# Substitutions in a minibinder against a Chitinophaga response regulator receiver domain

The target was a response regulator receiver domain-containing protein from Chitinophaga.

Target sequence: MKPKILLIIDDDPDDREFFCEALKEVDESAICYACKSGMDAIDMLTSAQLPVPDFIFLDLNMPVLSGKQCLQALKKIRKLEQTHIIIYTTSKLTDDFSETINMGAMHFMTKPTRLSELRDALANVLAENWTLVR

Starting binder sequence: SLSIKERVRAYLRYLLRLVKDMDDEEIDELFKKVPVDEDPLSAEVMDALSKEAGLTEEQKKTVENGLRNRYGRLKKEQ

Every structure and outcome here was computed, not measured in an assay.

1. The first candidate carried Thr62Val in the binder's fourth helix, where threonine rested against the target's Ser98 and Ile101. The substitution made for an essentially unchanged binder in the prediction, so the starting design remained the template, the best design so far. Valine kept both contacts. The two side chains have nearly the same shape, which suggests that the hydroxyl mattered little here.

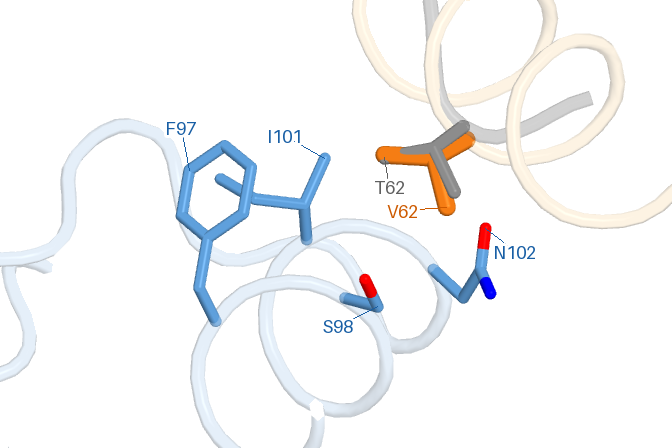
Thr62Val beside the target's Ser98 and Ile101, with the old side chain in gray, the new one in orange and target residues in blue. These views use one predicted model apiece and draw its polar contacts as dashes; the discussion ignores those that don't recur across predictions.

2. Tyr14Arg replaced a first-helix tyrosine that lay against the target's His107, Trp130 and Val133 and hydrogen-bonded to His107 and the Phe108 backbone. Predicted affinity declined from the template's. The candidate could not be placed on the target with confidence, but a flexible, charged chain is probably a poor stand-in for a ring among these aromatic and nonpolar neighbors.

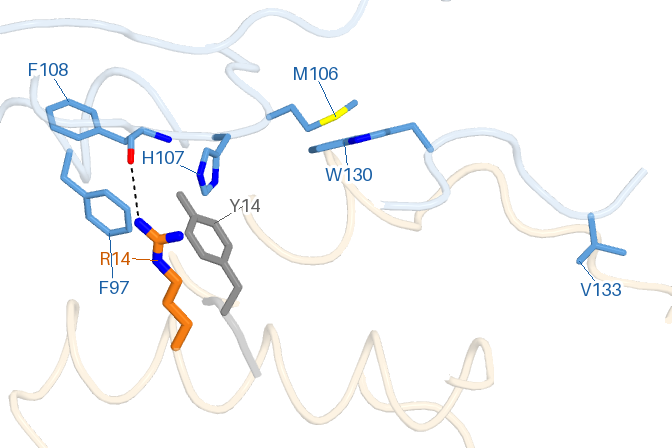
Tyr14Arg with the target's His107, Phe108, Trp130 and Val133.

3. Leu18Met changed a first-helix residue that sat on the target's Phe97. Swapping it in gave a stronger predicted binder, which became the template. Methionine still touched Phe97, and its flexible, sulfur-containing chain may fit the ring better. The binder's Tyr14 traded Trp130 and Val133 for Phe97, and its Arg17 lost a hydrogen bond to the Trp130 backbone. Its Asn69 gained contact with the target's Gly104 and a hydrogen bond to the Ala105 backbone.

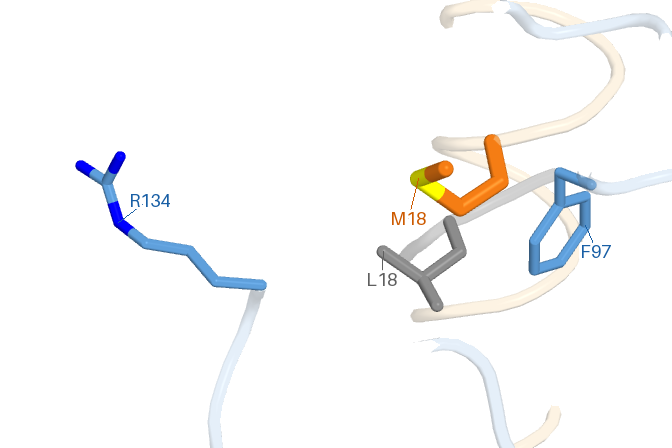
Leu18Met next to the target's Phe97.

4. Thr62Asn and Arg70Val came together in the fourth helix. In the template, Thr62 touched the target's Ser98 and Ile101 and hydrogen-bonded to Asn102, while Arg70 leaned on Trp130. The pair seemed to hurt predicted binding, and no reliable complex emerged. Asparagine may be too polar beside Ile101, or valine too short to reach Trp130.

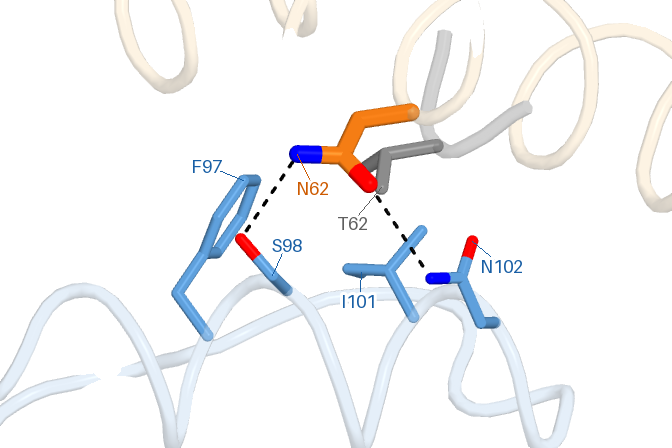
Thr62Asn near the target's Ser98, Ile101 and Asn102.

5. This candidate combined Met18Phe, Asn65His and Asn69Leu. Met18 contacted the target's Phe97, Asn65 hydrogen-bonded to Asn102, and Asn69 lay along Gly104 and Ala105, bonding to the backbone of Ile101 and Ala105. Under these substitutions, the predicted interface became far weaker, and the binder's position was uncertain. Leucine's side chain cannot form hydrogen bonds, a plausible cost, though either new ring could also have fitted badly.

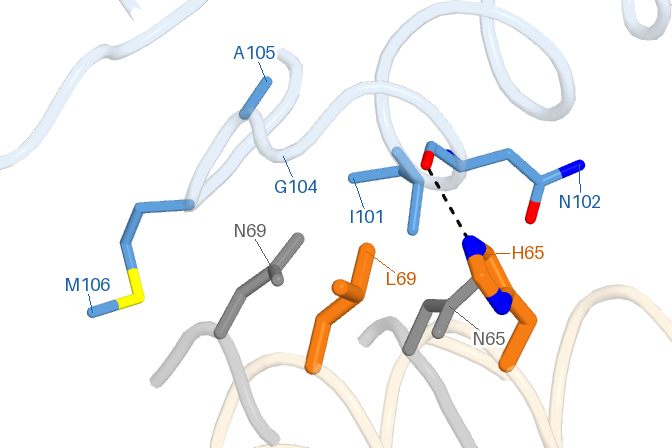
Asn69Leu and Asn65His with the target's Ile101, Asn102, Gly104 and Ala105.

6. Tyr14Ala was paired with Glu77Gln. Tyr14 now rested on the target's Phe97, whereas Glu77, in the fourth helix, had no consistent partner. The result was a worse predicted binder with no dependable placement. Losing the ring is the likelier cause, since arginine had also fared poorly at position 14, but the two effects were not separated.

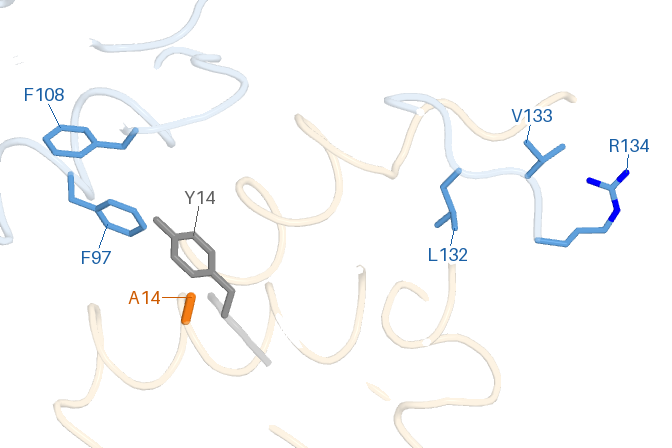
Tyr14Ala with the target's Phe97, Phe108 and Val133.

7. Next came Met18Leu, Val19Ile and Arg73Asn. Met18 and Val19 both touched the target's Phe97, and Arg73 reached from the fourth helix to hydrogen-bond with the Glu81 backbone. Computed affinity fell below the template's, and the binding arrangement was unresolved. Undoing the earlier methionine gain could account for some of this, and asparagine may have been too short to reach Glu81.

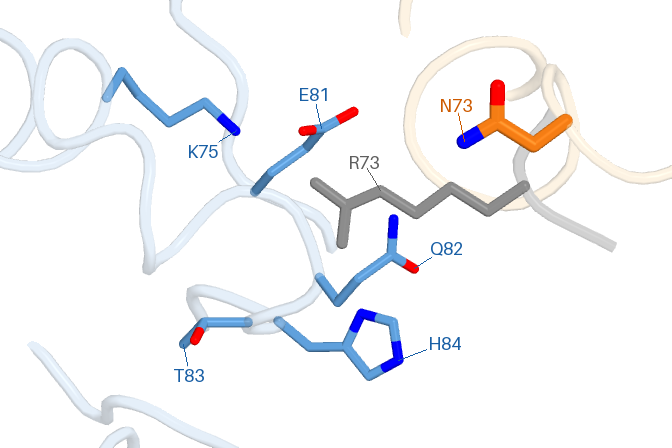
Arg73Asn near the target's Glu81, Gln82 and His84.

8. Met18Leu appeared again, with Gly66Tyr and Arg73Leu. Met18 sat on the target's Phe97, Gly66 in the fourth helix just grazed Ile101, and Arg73 bonded to the Glu81 backbone. Swapping in all three left a far weaker predicted binder, with no trustworthy model of the complex. A glycine so near the target may leave no room for a tyrosine ring, although the other substitutions could have contributed.

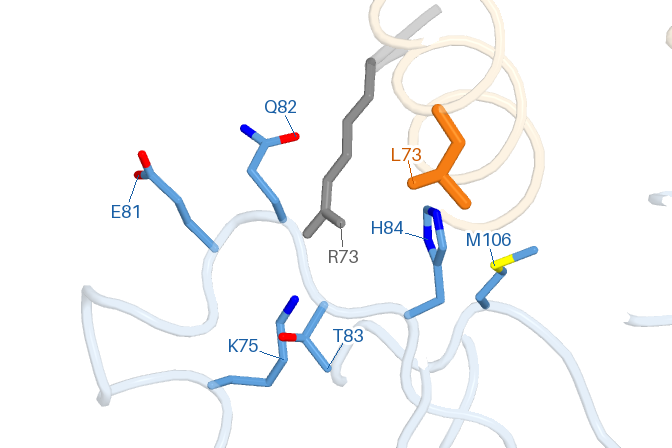
Arg73Leu near the target's Glu81, Gln82 and His84, with the candidate laid onto the earlier design's pose.

9. Arg7Ser changed a first-helix residue with no lasting target contact, and Gly66Met changed the glycine that brushed the target's Ile101. Together they seemed to hurt predicted binding badly, leaving the binder's placement in doubt. A large side chain at 66 had again accompanied a large drop, which hints that the helix needs a close approach there.

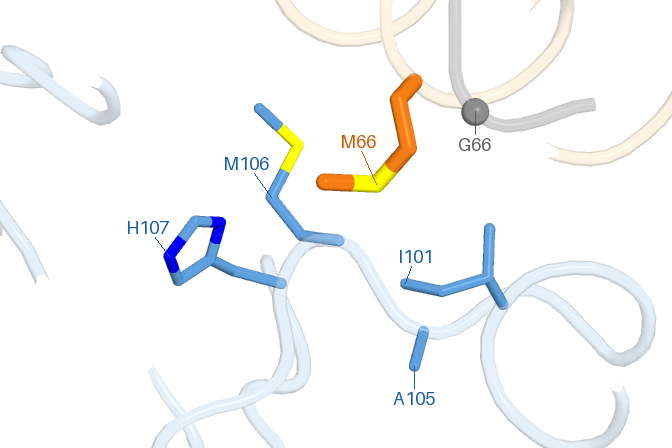
Gly66Met with the target's Ile101, Ala105 and Met106.

10. This candidate carried Leu15Gly, Met18Leu and Tyr71Arg. Leu15 only skimmed the target's Phe97, Met18 lay against it, and Tyr71 in the fourth helix had no regular target contact. The modelled interface became far weaker, and no convincing complex was found. The contacts explain little of so large a drop. Glycine may have destabilized the first helix, or Leu15 and Tyr71 may support the binder's own fold.

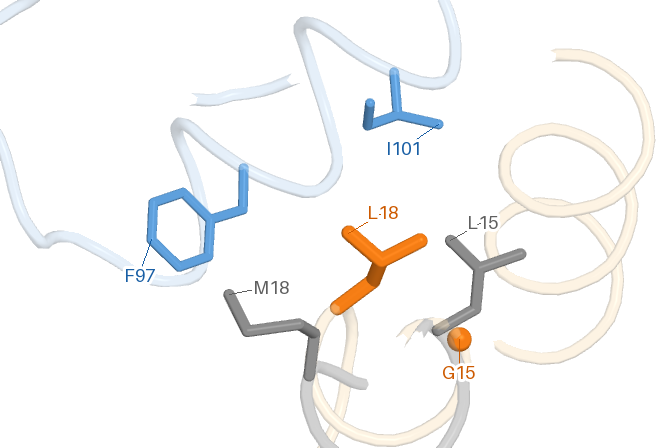
Met18Leu and Leu15Gly beside the target's Phe97 and Ile101.

11. Tyr11Phe, Met18Ala and Asn69His were tried together. Tyr11, in the first helix, touched the target's Trp130 and hydrogen-bonded to the Met106 backbone. Met18 covered Phe97, and Asn69 bonded to the Ile101 and Ala105 backbone. The trio made for a far worse predicted binder whose position could not be pinned down. Phenylalanine lacks the bonding hydroxyl, alanine offers Phe97 little surface, and histidine changes the hydrogen-bond geometry, so any of them could be responsible.

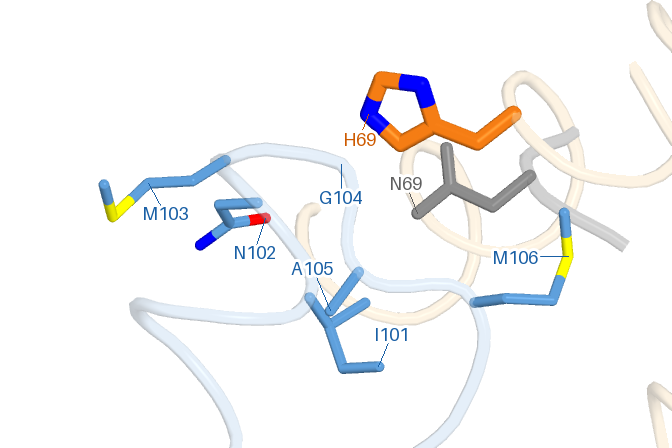
Asn69His with the target's Ile101, Gly104 and Ala105.

12. Asp21Gly, Thr62Val and Arg73Ile came next. Asp21 sat in a loop without a steady target partner, Thr62 contacted the target's Ser98, Ile101 and Asn102, and Arg73 bonded to the Glu81 backbone. Predicted affinity improved greatly, and all three were carried into the new template. The binder shifted on the target. Ile73 settled against Gln82 and His84, Val62 kept Ser98 and Ile101, and Gly21 still had no steady contact. The binder's Tyr11 gained the target's Met106, Tyr14 returned from Phe97 to Trp130 and Val133, and Asn69 gave up its bonds to Ile101 and Ala105. Thr62Val had been neutral in the starting design, so new packing at 73 or a freer loop may have mattered more. Neither was isolated, and the similar leucine at 73 had been part of a far weaker predicted binder.

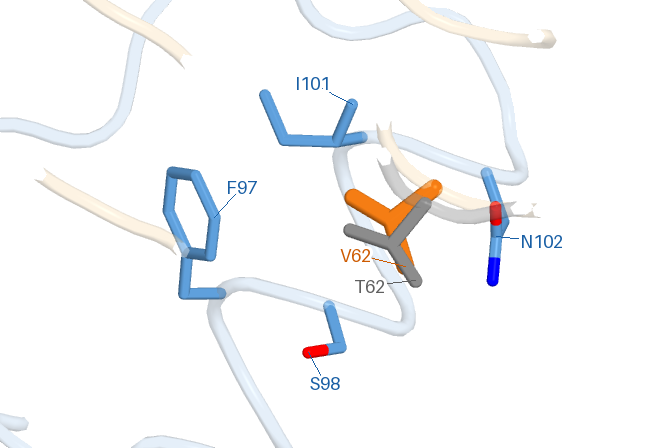
Thr62Val with the target's Ser98, Ile101 and Asn102.

13. Ala10Glu was combined with Arg70Tyr. Ala10, in the first helix, made glancing contact with the target's Trp130 and Thr131, while Arg70 touched Met106 and formed a salt bridge with Glu128. Swapping in the pair gave a stronger predicted binder, and it became the template. Glu10 hydrogen-bonded to Thr131. Tyr70 lay against Met106 and Trp130 and hydrogen-bonded to Glu128 and Trp130. A ring with a polar tip plausibly suits this mixed surface, though the gain belongs to the pair.

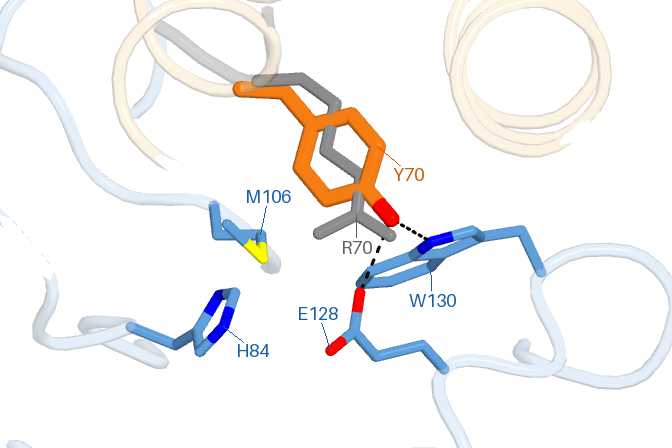
Arg70Tyr with the target's Met106, Glu128 and Trp130.

14. This candidate carried Tyr11Arg and Val19Leu. Tyr11 bonded to the target's Met106 backbone and nestled against Met106 and Trp130, while Val19 scarcely reached Phe97. The substitutions seemed to hurt predicted binding. Leu19 made fuller contact with Phe97, and Arg11 kept the backbone bond but lost the packing. The binder's Arg7, Glu10 and Tyr14 also lost polar links to the target's Glu128, Thr131 and His107, respectively. The ring at 11 probably helps seat the first helix.

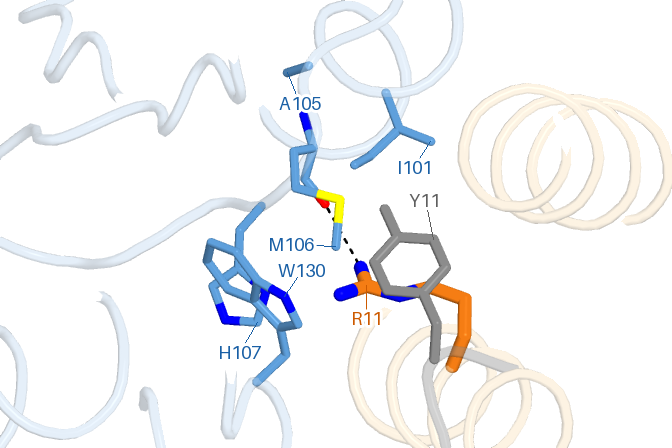
Tyr11Arg with the target's Met106, His107 and Trp130.

15. Glu10Asp was paired with Tyr11Arg, altering the residue bonded to the target's Thr131 and the ring that lay on Met106 and Trp130. The predicted interface became far weaker. Asp10 touched Thr131 without a hydrogen bond, perhaps because it is one carbon shorter, and Arg11 again held only the backbone bond. The binder's Arg7 lost its salt bridge to the target's Glu128, and Tyr14 lost its His107 bond and Trp130 contact while gaining Phe97. These repeated losses point toward the shared Tyr11Arg as one cause.

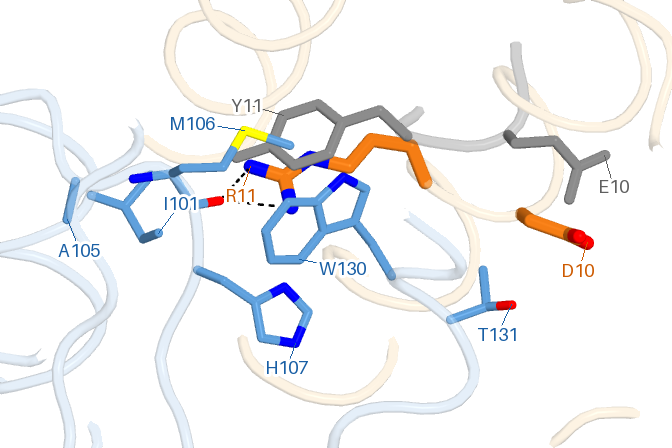
Tyr11Arg and Glu10Asp with the target's Met106, Trp130 and Thr131.

16. Glu10Phe came with Asn69Tyr. Glu10 bonded to the target's Thr131, and Asn69 lay on Gly104, bonding to its backbone and to Lys75. The pair made for a far worse predicted binder. Phe10 touched Thr131 without bonding, while Tyr69 contacted Met103 and Gly104 and bonded to the Asn102 backbone instead. The binder's Arg17 and Tyr70 lost hydrogen bonds to the target's Trp130 backbone and Glu128, respectively. The bulky rings probably disturbed polar contacts that their packing could not replace.

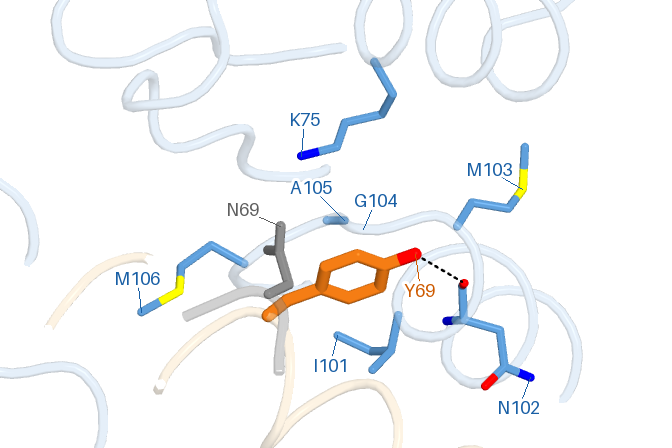
Asn69Tyr with the target's Lys75, Asn102, Met103 and Gly104.

The best design was candidate 13, which carried Ala10Glu, Leu18Met, Asp21Gly, Thr62Val, Arg70Tyr and Arg73Ile. It was predicted to bind far better than the starting design, with a confidently modelled interface.

Final binder sequence: SLSIKERVREYLRYLLRMVKGMDDEEIDELFKKVPVDEDPLSAEVMDALSKEAGLTEEQKKVVENGLRNYYGILKKEQ

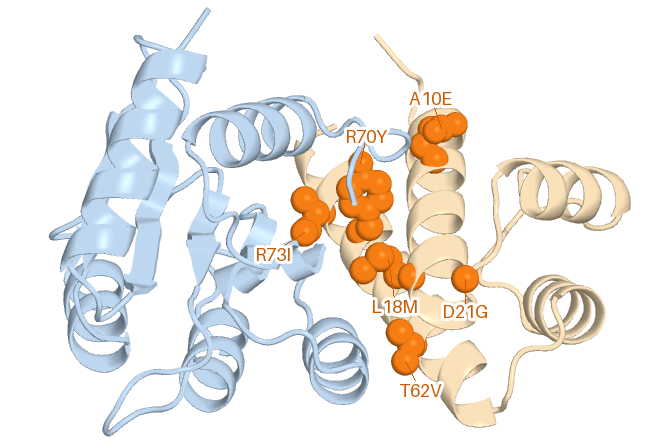
The final complex, with the target in pale blue, the binder in pale orange and the side chains that differ from the start as orange spheres.

The predictions favored a binder whose first and fourth helices brought tyrosines at 11, 14 and 70 to the target's surface around Met106, His107 and Trp130, each both packing and hydrogen-bonding. Nonpolar side chains flanked them: Met18 on the target's Phe97, Val62 on Ser98 and Ile101 (where threonine had done about as well), and Ile73 on Gln82. Polar side chains completed the interface, with the binder's Arg7 paired to the target's Glu128, Glu10 to Thr131, Arg17 to the Trp130 and Val133 backbone, Asn65 to Asn102, Asn69 to Lys75 and Gly104, and Lys76 to Glu81.

The predictions argued against replacing the tyrosines at 11 or 14, enlarging Gly66, exchanging Glu10 for aspartate or phenylalanine, or putting leucine or a ring at 69. Only the advantages of methionine over leucine at 18 and tyrosine over arginine at 14 were shown in isolation, so the other preferences are more tentative.